The target is a TetR family transcriptional regulator from Nitriliruptoria: MARSSRKQALLDAALGQFAQHGYEGTSVGTLADEVGVSKAAVSYHFPAKDDLAAELAEPLLDALDAVVPGENANPSWPEGVQHLIERYLDVLLTYPDVATWLEGDRAVRLNAPIGRRLTHINHRMRRAMIGRPLDPRARVAAAVALGALWRPVRNVPLEDVSRNRDLMIESALAPLRVVR

The starting design is a minibinder of 94 residues: SEEEEKIEDMLEIILDEVNLLLMGFELLPRSSLMAHMSFVEADLDKMPPSESIDQLKKLVQDIKNAVANGASDAKLKRELEKLRKEIQRVLAAM

The two are predicted to dock like this:
Amino acid sequence: MARSSRKQALLDAALGQFAQHGYEGTSVGTLADEVGVSKAAVSYHFPAKDDLAAELAEPLLDALDAVVPGENANPSWPEGVQHLIERYLDVLLTYPDVATWLEGDRAVRLNAPIGRRLTHINHRMRRAMIGRPLDPRARVAAAVALGALWRPVRNVPLEDVSRNRDLMIESALAPLRVVR
Amino acid sequence: SEEEEKIEDMLEIILDEVNLLLMGFELLPRSSLMAHMSFVEADLDKMPPSESIDQLKKLVQDIKNAVANGASDAKLKRELEKLRKEIQRVLAAM
Repeated sequence: MARSSRKQALLDAALGQFAQHGYEGTSVGTLADEVGVSKAAVSYHFPAKDDLAAELAEPLLDALDAVVPGENANPSWPEGVQHLIERYLDVLLTYPDVATWLEGDRAVRLNAPIGRRLTHINHRMRRAMIGRPLDPRARVAAAVALGALWRPVRNVPLEDVSRNRDLMIESALAPLRVVR
Repeated sequence: SEEEEKIEDMLEIILDEVNLLLMGFELLPRSSLMAHMSFVEADLDKMPPSESIDQLKKLVQDIKNAVANGASDAKLKRELEKLRKEIQRVLAAM
């Protein structure tokens, strides 16, 4: 087995433990025990638990960052916003285990690199969905829209979410129609 | 103006971040608080100087100093609340 497969085995174990025990409940020691290596071997690849978490979150965060436009974008309403919502949902469906973990784990959201990055992405998403101004009523509508995209990925079998993609998109658009 | 919109967007992002820290304060490690404040400081340093931005930088530095000096959780939470309140005040004035 190539030495690079040890790093992948650690990443796979970490996602499993984060999903099962949460970010706070997972340690370098328990990961080392699960994979059957020393703590030093884990620390060679990942000096801290935060480094593992960041690497696991990176593919989802990179993909969201790529589809969510910059703060100066003004997608057309409703067609441009619908297209944006479709792309955002498709990213969540591409990385469902990471999306489930990030949605459900309060402690990982307080991790500065991960939590800050997701906050920046979702602020840009709210700006794109609402347009101007960002009054409190519009912010509530955007929060409901984002919740409609994130929560079912965690709580509903992925096959059912995928088969009902149109329902997911319409459910996210509905609160925006109330304020737009 | 375009510059004011950029400042507004960044302050709203910082406010969202501070709200997240306050909502999860019981779970927040001091090292994470320090890391968040260092990022906020870097963002504020990129903005044009003004009395309002300088006041926000001071509040961020007060939090960093409090962490470094071993301040109580109650003190740290009050300093975060001060920062949130001042960000809200600056945004309302824009």

The site is largely helical and rich in arginine. From the binder's first helix, E5, D9, E12, D16 and E17 form salt bridges with target arginines, among them R116, R126 and R127, while I13 lies against the target's H120 and H123. The second helix brings H36, F39 and D43 to the target's stretch from L110 to R116, and L27, in the connecting loop, meets target R106. All structures and binding effects here are computed rather than measured, and they may be mistaken.

What happens when H36L puts a leucine into the binder's second helix? The variant is predicted to bind worse. The histidine hydrogen-bonds to the backbone of target L110 and rests against A112. A leucine side chain cannot make that bond; it only grazes L110, and the binder shifts on the target. This suggests that a small greasy group is not enough here. The starting design remains the baseline, the best design so far, on which each new variant is built and against which it is judged.

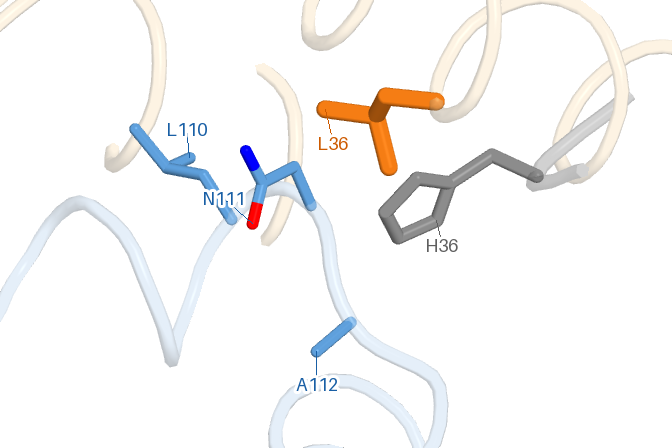
H36L beside target L110, N111 and A112, with the old side chain in gray, the new one in orange and target residues in blue. In every panel, a dashed line is a polar contact in that particular model; only those that persist from model to model count as bonds in the text.

Does one extra methylene matter, as in V40I, a turn further along? It does: this design is predicted to bind worse. Valine and isoleucine both sit at the fringe of target R116, so the local contacts do not explain the loss.

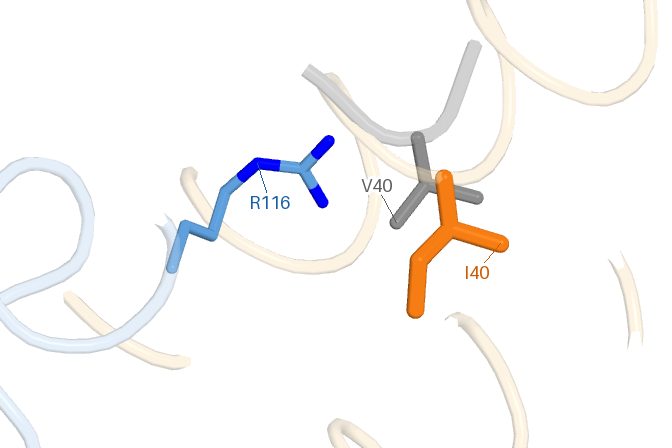
V40I near target R116.

What about E17I, which trades a charge on the first helix for a branched hydrocarbon? Predicted binding is about the same. The glutamate lies along target R116 and forms a salt bridge with it, whereas isoleucine leans on target T119. The new nonpolar contact may make up for the lost ion pair. The baseline keeps E17.

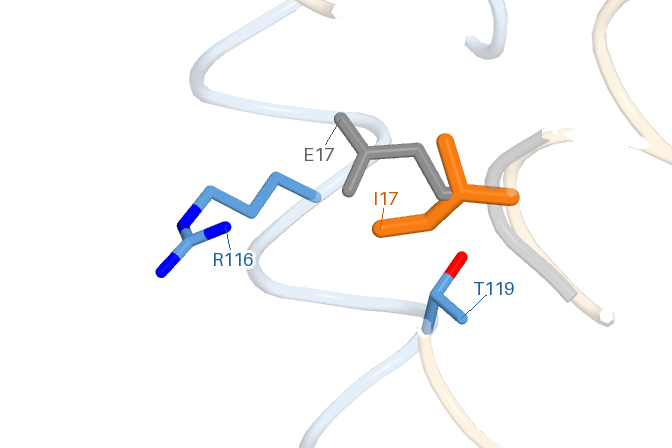
E17I with target R116 and T119.

How does E5G/G24L fare, adding a glycine at one end of the first helix and removing one at the other? The pair is predicted to bind worse. L24 reaches target R106 and L110, where glycine hardly made contact, but G5 gives up the salt bridge to target R132. Glycine also tends to loosen a helix, though the cost cannot be assigned to either swap alone.

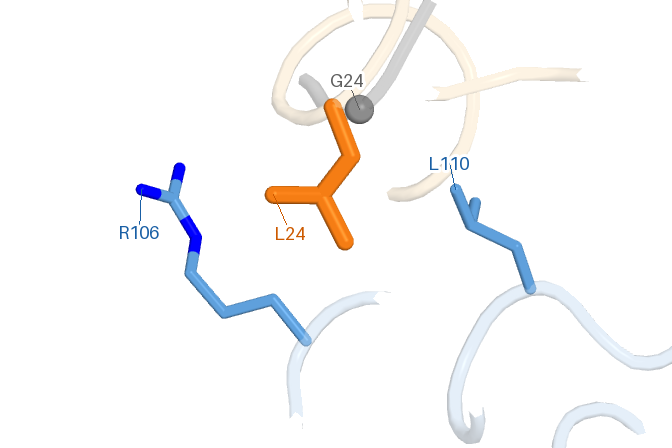
G24L with target R106 and L110.

Suppose position 36 takes a larger aromatic ring, H36Y: what then? The variant is predicted to bind better. Where histidine bonded to the backbone of target L110, tyrosine bonds to the backbone of R109 and lays its ring against L110, A112 and R116. It plausibly gains by combining a broad surface with a hydrogen-bonding tip, both of which leucine lacks. H36Y joins the baseline.

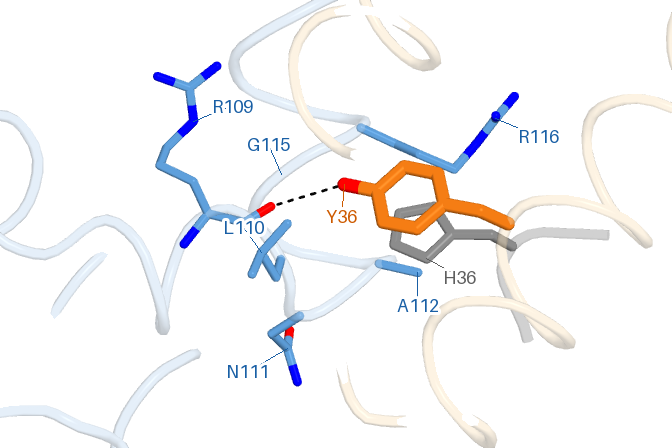
H36Y amid target R109, L110, A112 and R116.

How does the new baseline respond to E17M, a flexible, uncharged side chain on the first helix? It is predicted to bind far worse. E17 contacts target R116 and T119 and pairs with the arginine's charge; with methionine, the binder cannot be placed reliably at all. Loss of charge is an incomplete explanation, since isoleucine was tolerated in the starting design. Side-chain shape or the presence of Y36 may matter.

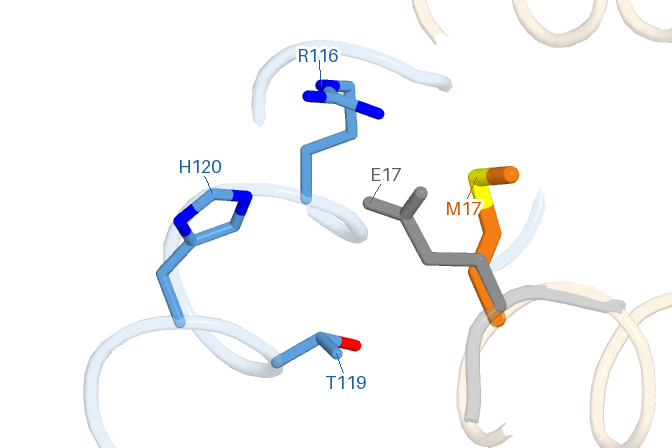
E17M laid onto the earlier design's pose, with target R116, T119 and H120.

What does G24N/E26D do where the first helix runs into the loop? Together these swaps are predicted to bind better. N24 hydrogen-bonds to target R106 and sits against L110, both of which glycine only skimmed. D26 forms a salt bridge with R106, although the longer glutamate had no lasting partner. Nearby, binder S32 gains a hydrogen bond to the backbone of target L110. Giving R106 polar partners is a likely source of the gain, but the share of each swap is unknown. Both are carried forward.

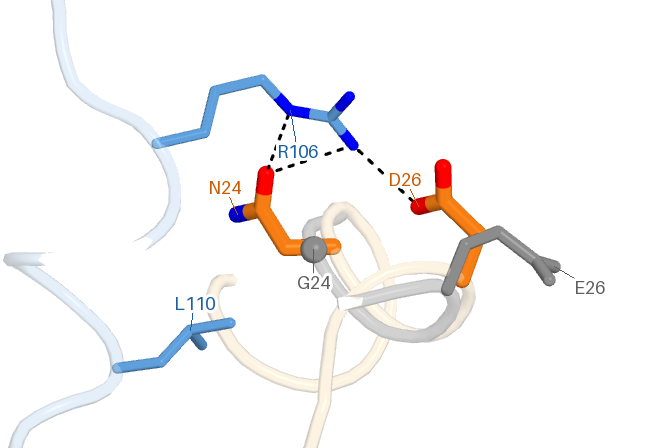
G24N/E26D with target R106 and L110.

Can an aspartate be traded from the first helix to the second, as in D9A/V40D? This variant is predicted to bind much worse. D9 forms a salt bridge with target R127 and touches H123, although it sits close to the like charge of target E71. Alanine contacts only E71, and D40, like the valine before it, finds no regular partner. Binder E17 also loses its close fit against target R116 and T119. The missing bridge to R127 is a reasonable suspect, but D40 may contribute.

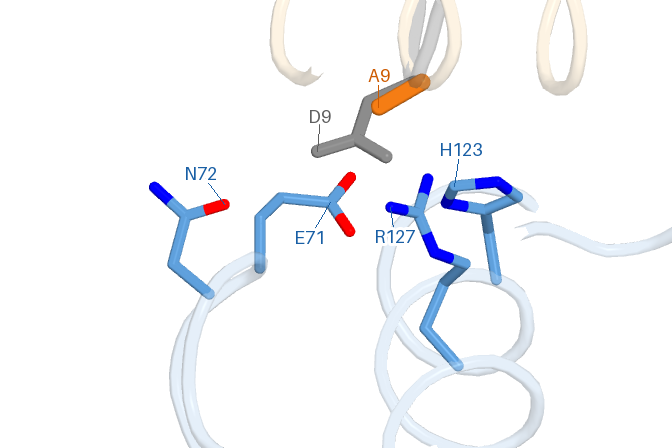
D9A with target E71, H123 and R127.

What follows from another tyrosine on the second helix, A35Y? The design is predicted to bind far worse. Alanine just brushes target A112. With tyrosine the binder adopts a different pose, in which the ring meets target A148 and S171 and the residue bonds to the backbone of A148. Perhaps the original arrangement has no room for it. New contacts mean little if they come at the expense of the established interface.

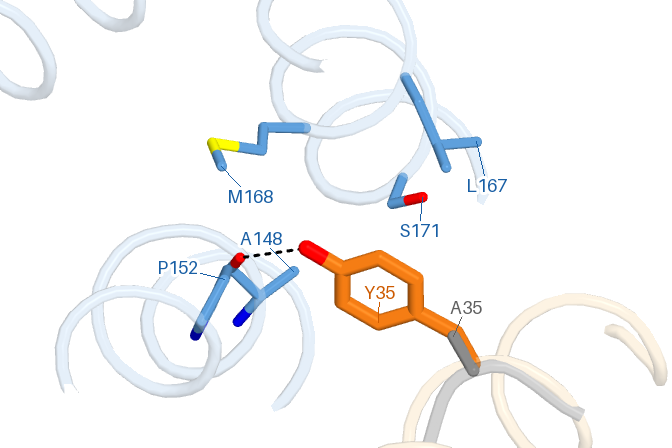
A35Y with the old binder laid onto the new pose, near target A148, M168 and S171.

What if polar residues on both helices turn hydrophobic, with D9L/S32F? Binding is predicted to be much worse. L9 lies against target E71, H123 and R127 but cannot form the salt bridge. F32 covers target L110 and N111 but loses serine's hydrogen bond to the L110 backbone. Each swap exchanges a specific polar interaction for surface contact, and together they appear to make a poor trade.

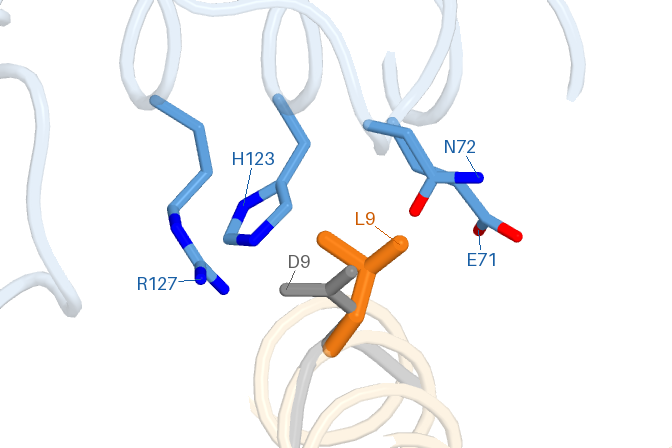
D9L with target E71, H123 and R127.

And how does D9H/E12K behave, with histidine and lysine replacing two acids of the first helix? It is predicted to bind far worse. In the baseline both acids pair with target R127, and E12 also hydrogen-bonds to target H123 and the backbone of L134. The variant has no dependable bound structure to inspect. Removing these acids and placing a positive charge near the target's arginines probably turns attraction into repulsion.

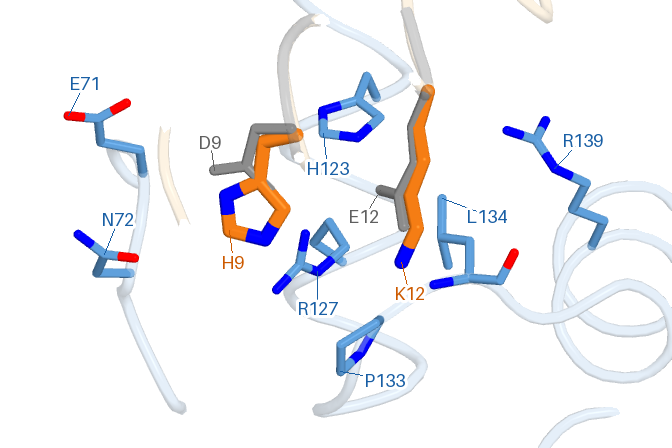
D9H/E12K laid onto the earlier design's pose, with target E71, H123, R127, L134 and R139.

What does E5D/Y36H do, shortening an acid on the first helix and restoring the original histidine? The result is predicted to bind much worse. E5 is by now only at the edge of target N72, and D5 has no consistent contact. H36 returns to its bond with the backbone of target L110 and keeps A112, but loses the tyrosine's wider contact with L110 and R116. That agrees with the earlier gain from H36Y alone, though E5D may add to the loss.

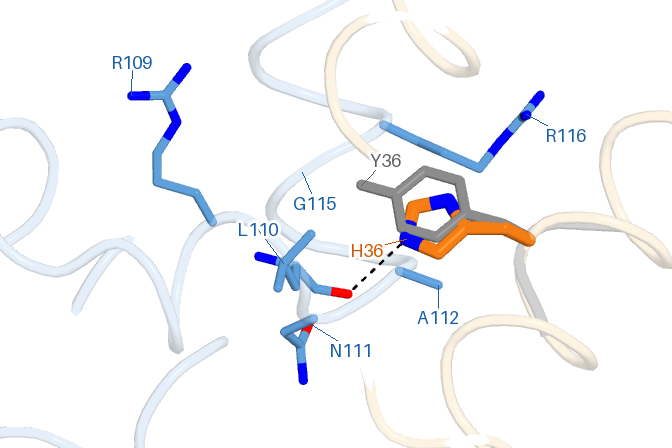
Y36H amid target R109, L110, A112 and R116.

Does polarity matter in the middle of the first helix, where I13N keeps roughly the same size? Here it does, and the variant is predicted to bind far worse. Isoleucine nestles against the rings of target H120 and H123, while with asparagine no trustworthy placement emerges. I13 seems to provide a nonpolar anchor among the charged contacts, a role that a water-loving amide would fill poorly.

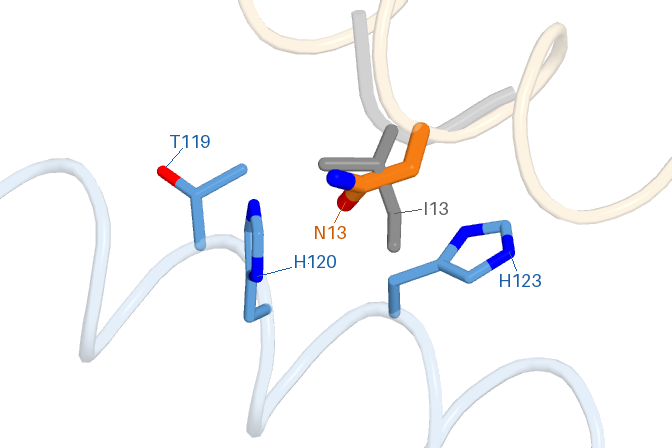
I13N laid onto the earlier design's pose, with target T119, H120 and H123.

What about E17D/S32T, which keeps both the acid and the hydroxyl? It is predicted to bind far worse. The baseline has E17 paired with target R116 and S32 bonded to the backbone of target L110, but the variant's pose is too uncertain to show what becomes of either. Aspartate's shorter reach or threonine's extra methyl could be responsible. Keeping a functional group does not guarantee keeping its geometry.

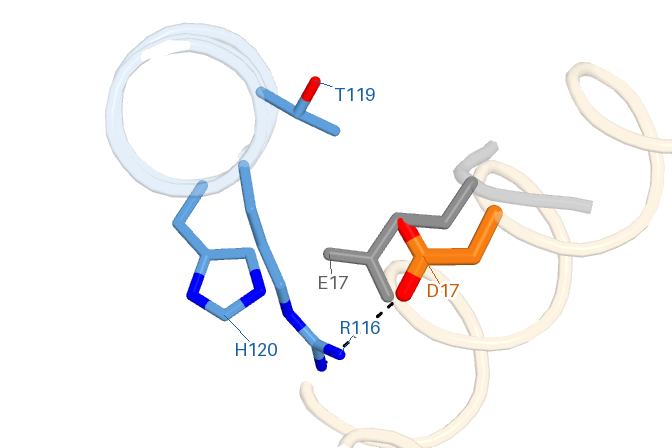
E17D with target R116, T119 and H120.

How does the same aspartate fare in different company, as D9T/E17D? This variant is predicted to bind worse than the baseline. D17 keeps the salt bridge to target R116 but no longer reaches T119. T9 touches target E71 and H123 and holds R127 by a hydrogen bond in place of a salt bridge. Either change could cost something. The milder loss hints that S32T contributed to the previous result, without proving it.

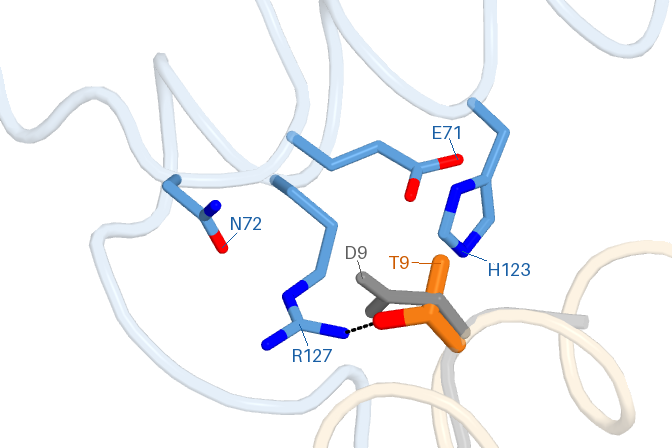
D9T with target E71, H123 and R127.

What comes of D9N/F39I, an amide for an acid on the first helix and a smaller hydrophobe on the second? Predicted binding is essentially unchanged. N9 hydrogen-bonds to target R127 and contacts E71 and H123, so relief from repulsion by E71 may offset the lost salt bridge. I39 stays against target R116 but lets go of A112. Threonine made similar contacts at position 9 in a variant that fared worse, so the partner swap or side-chain shape presumably matters. The baseline retains D9 and F39.

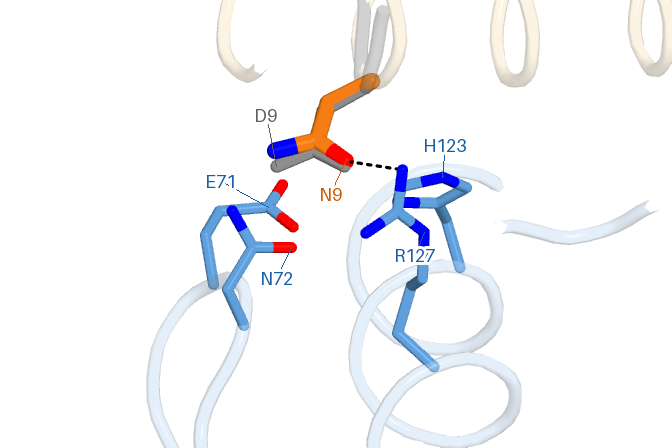
D9N with target E71, H123 and R127.

What happens with E8I/L27I, placing isoleucines in the first helix and the loop? The design is predicted to bind better. I8 rests on target P133 as the glutamate did, and a hydrocarbon may suit the proline ring more. I27 keeps leucine's contact with target R106 and adds L110. Either or both could account for the gain, and both enter the baseline.

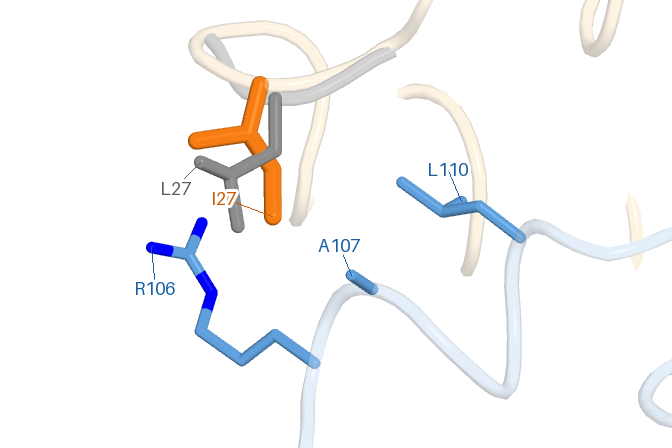
L27I with target R106, A107 and L110.

How does the first helix take I13Y/E17Q, a larger ring together with a neutral amide? The variant is predicted to bind worse. Y13 keeps isoleucine's contacts with target H120 and H123 and adds T119. Q17 loses T119 and holds target R116 by a hydrogen bond rather than a salt bridge, while binder E12 loses its bond to target H123. The ring may disturb its neighbours, or the amide may be a weaker partner for the arginine; this pair cannot separate the two.

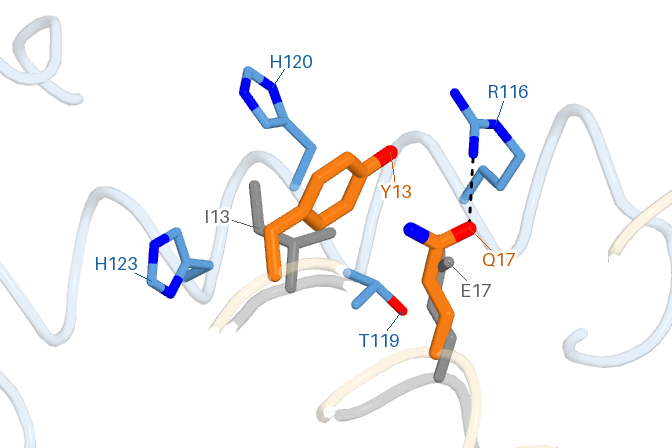
I13Y/E17Q with target R116, T119, H120 and H123.

The best design overall carries E8I/G24N/E26D/L27I/H36Y. It is predicted to bind far better than the start, with a confidently modelled interface, and has this sequence: SEEEEKIIDMLEIILDEVNLLLMNFDILPRSSLMAYMSFVEADLDKMPPSESIDQLKKLVQDIKNAVANGASDAKLKRELEKLRKEIQRVLAAM

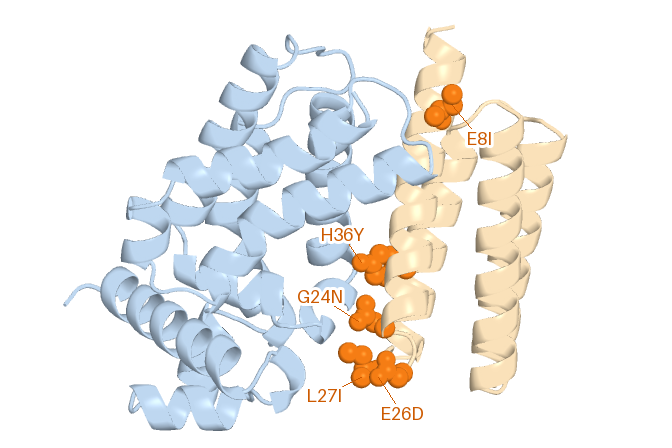
The whole final complex, with the target in pale blue, the binder in pale orange and side chains that differ from the start as orange spheres.

So what does this target want from a binder? The predictions favor acids facing its arginines: D9 and E12 toward target R127, D16 toward R126 and R139, E17 and D43 toward R116, and D26 toward R106. Among these they favor nonpolar side chains, above all I13 against target H120 and H123, along with I8 on P133 and I27 beside R106 and L110. Around target L110 they favor side chains that can hydrogen-bond, with N24 reaching target R106, and S32 and Y36 reaching the target's backbone. Tyrosine at 36 is the only gain traced to a single swap. Binder D16, L20, L28 and D43 are in the interface but were never varied.

The predictions disfavor a polar amide at binder position 13, leucine at 36, a bulky ring at 35, isoleucine at 40, and replacing the acids at 9 and 12 with basic residues. Position 9 appears to tolerate asparagine, whereas variants with a nonpolar residue there fare badly. Position 17 responds unevenly, which leaves glutamate the safest choice.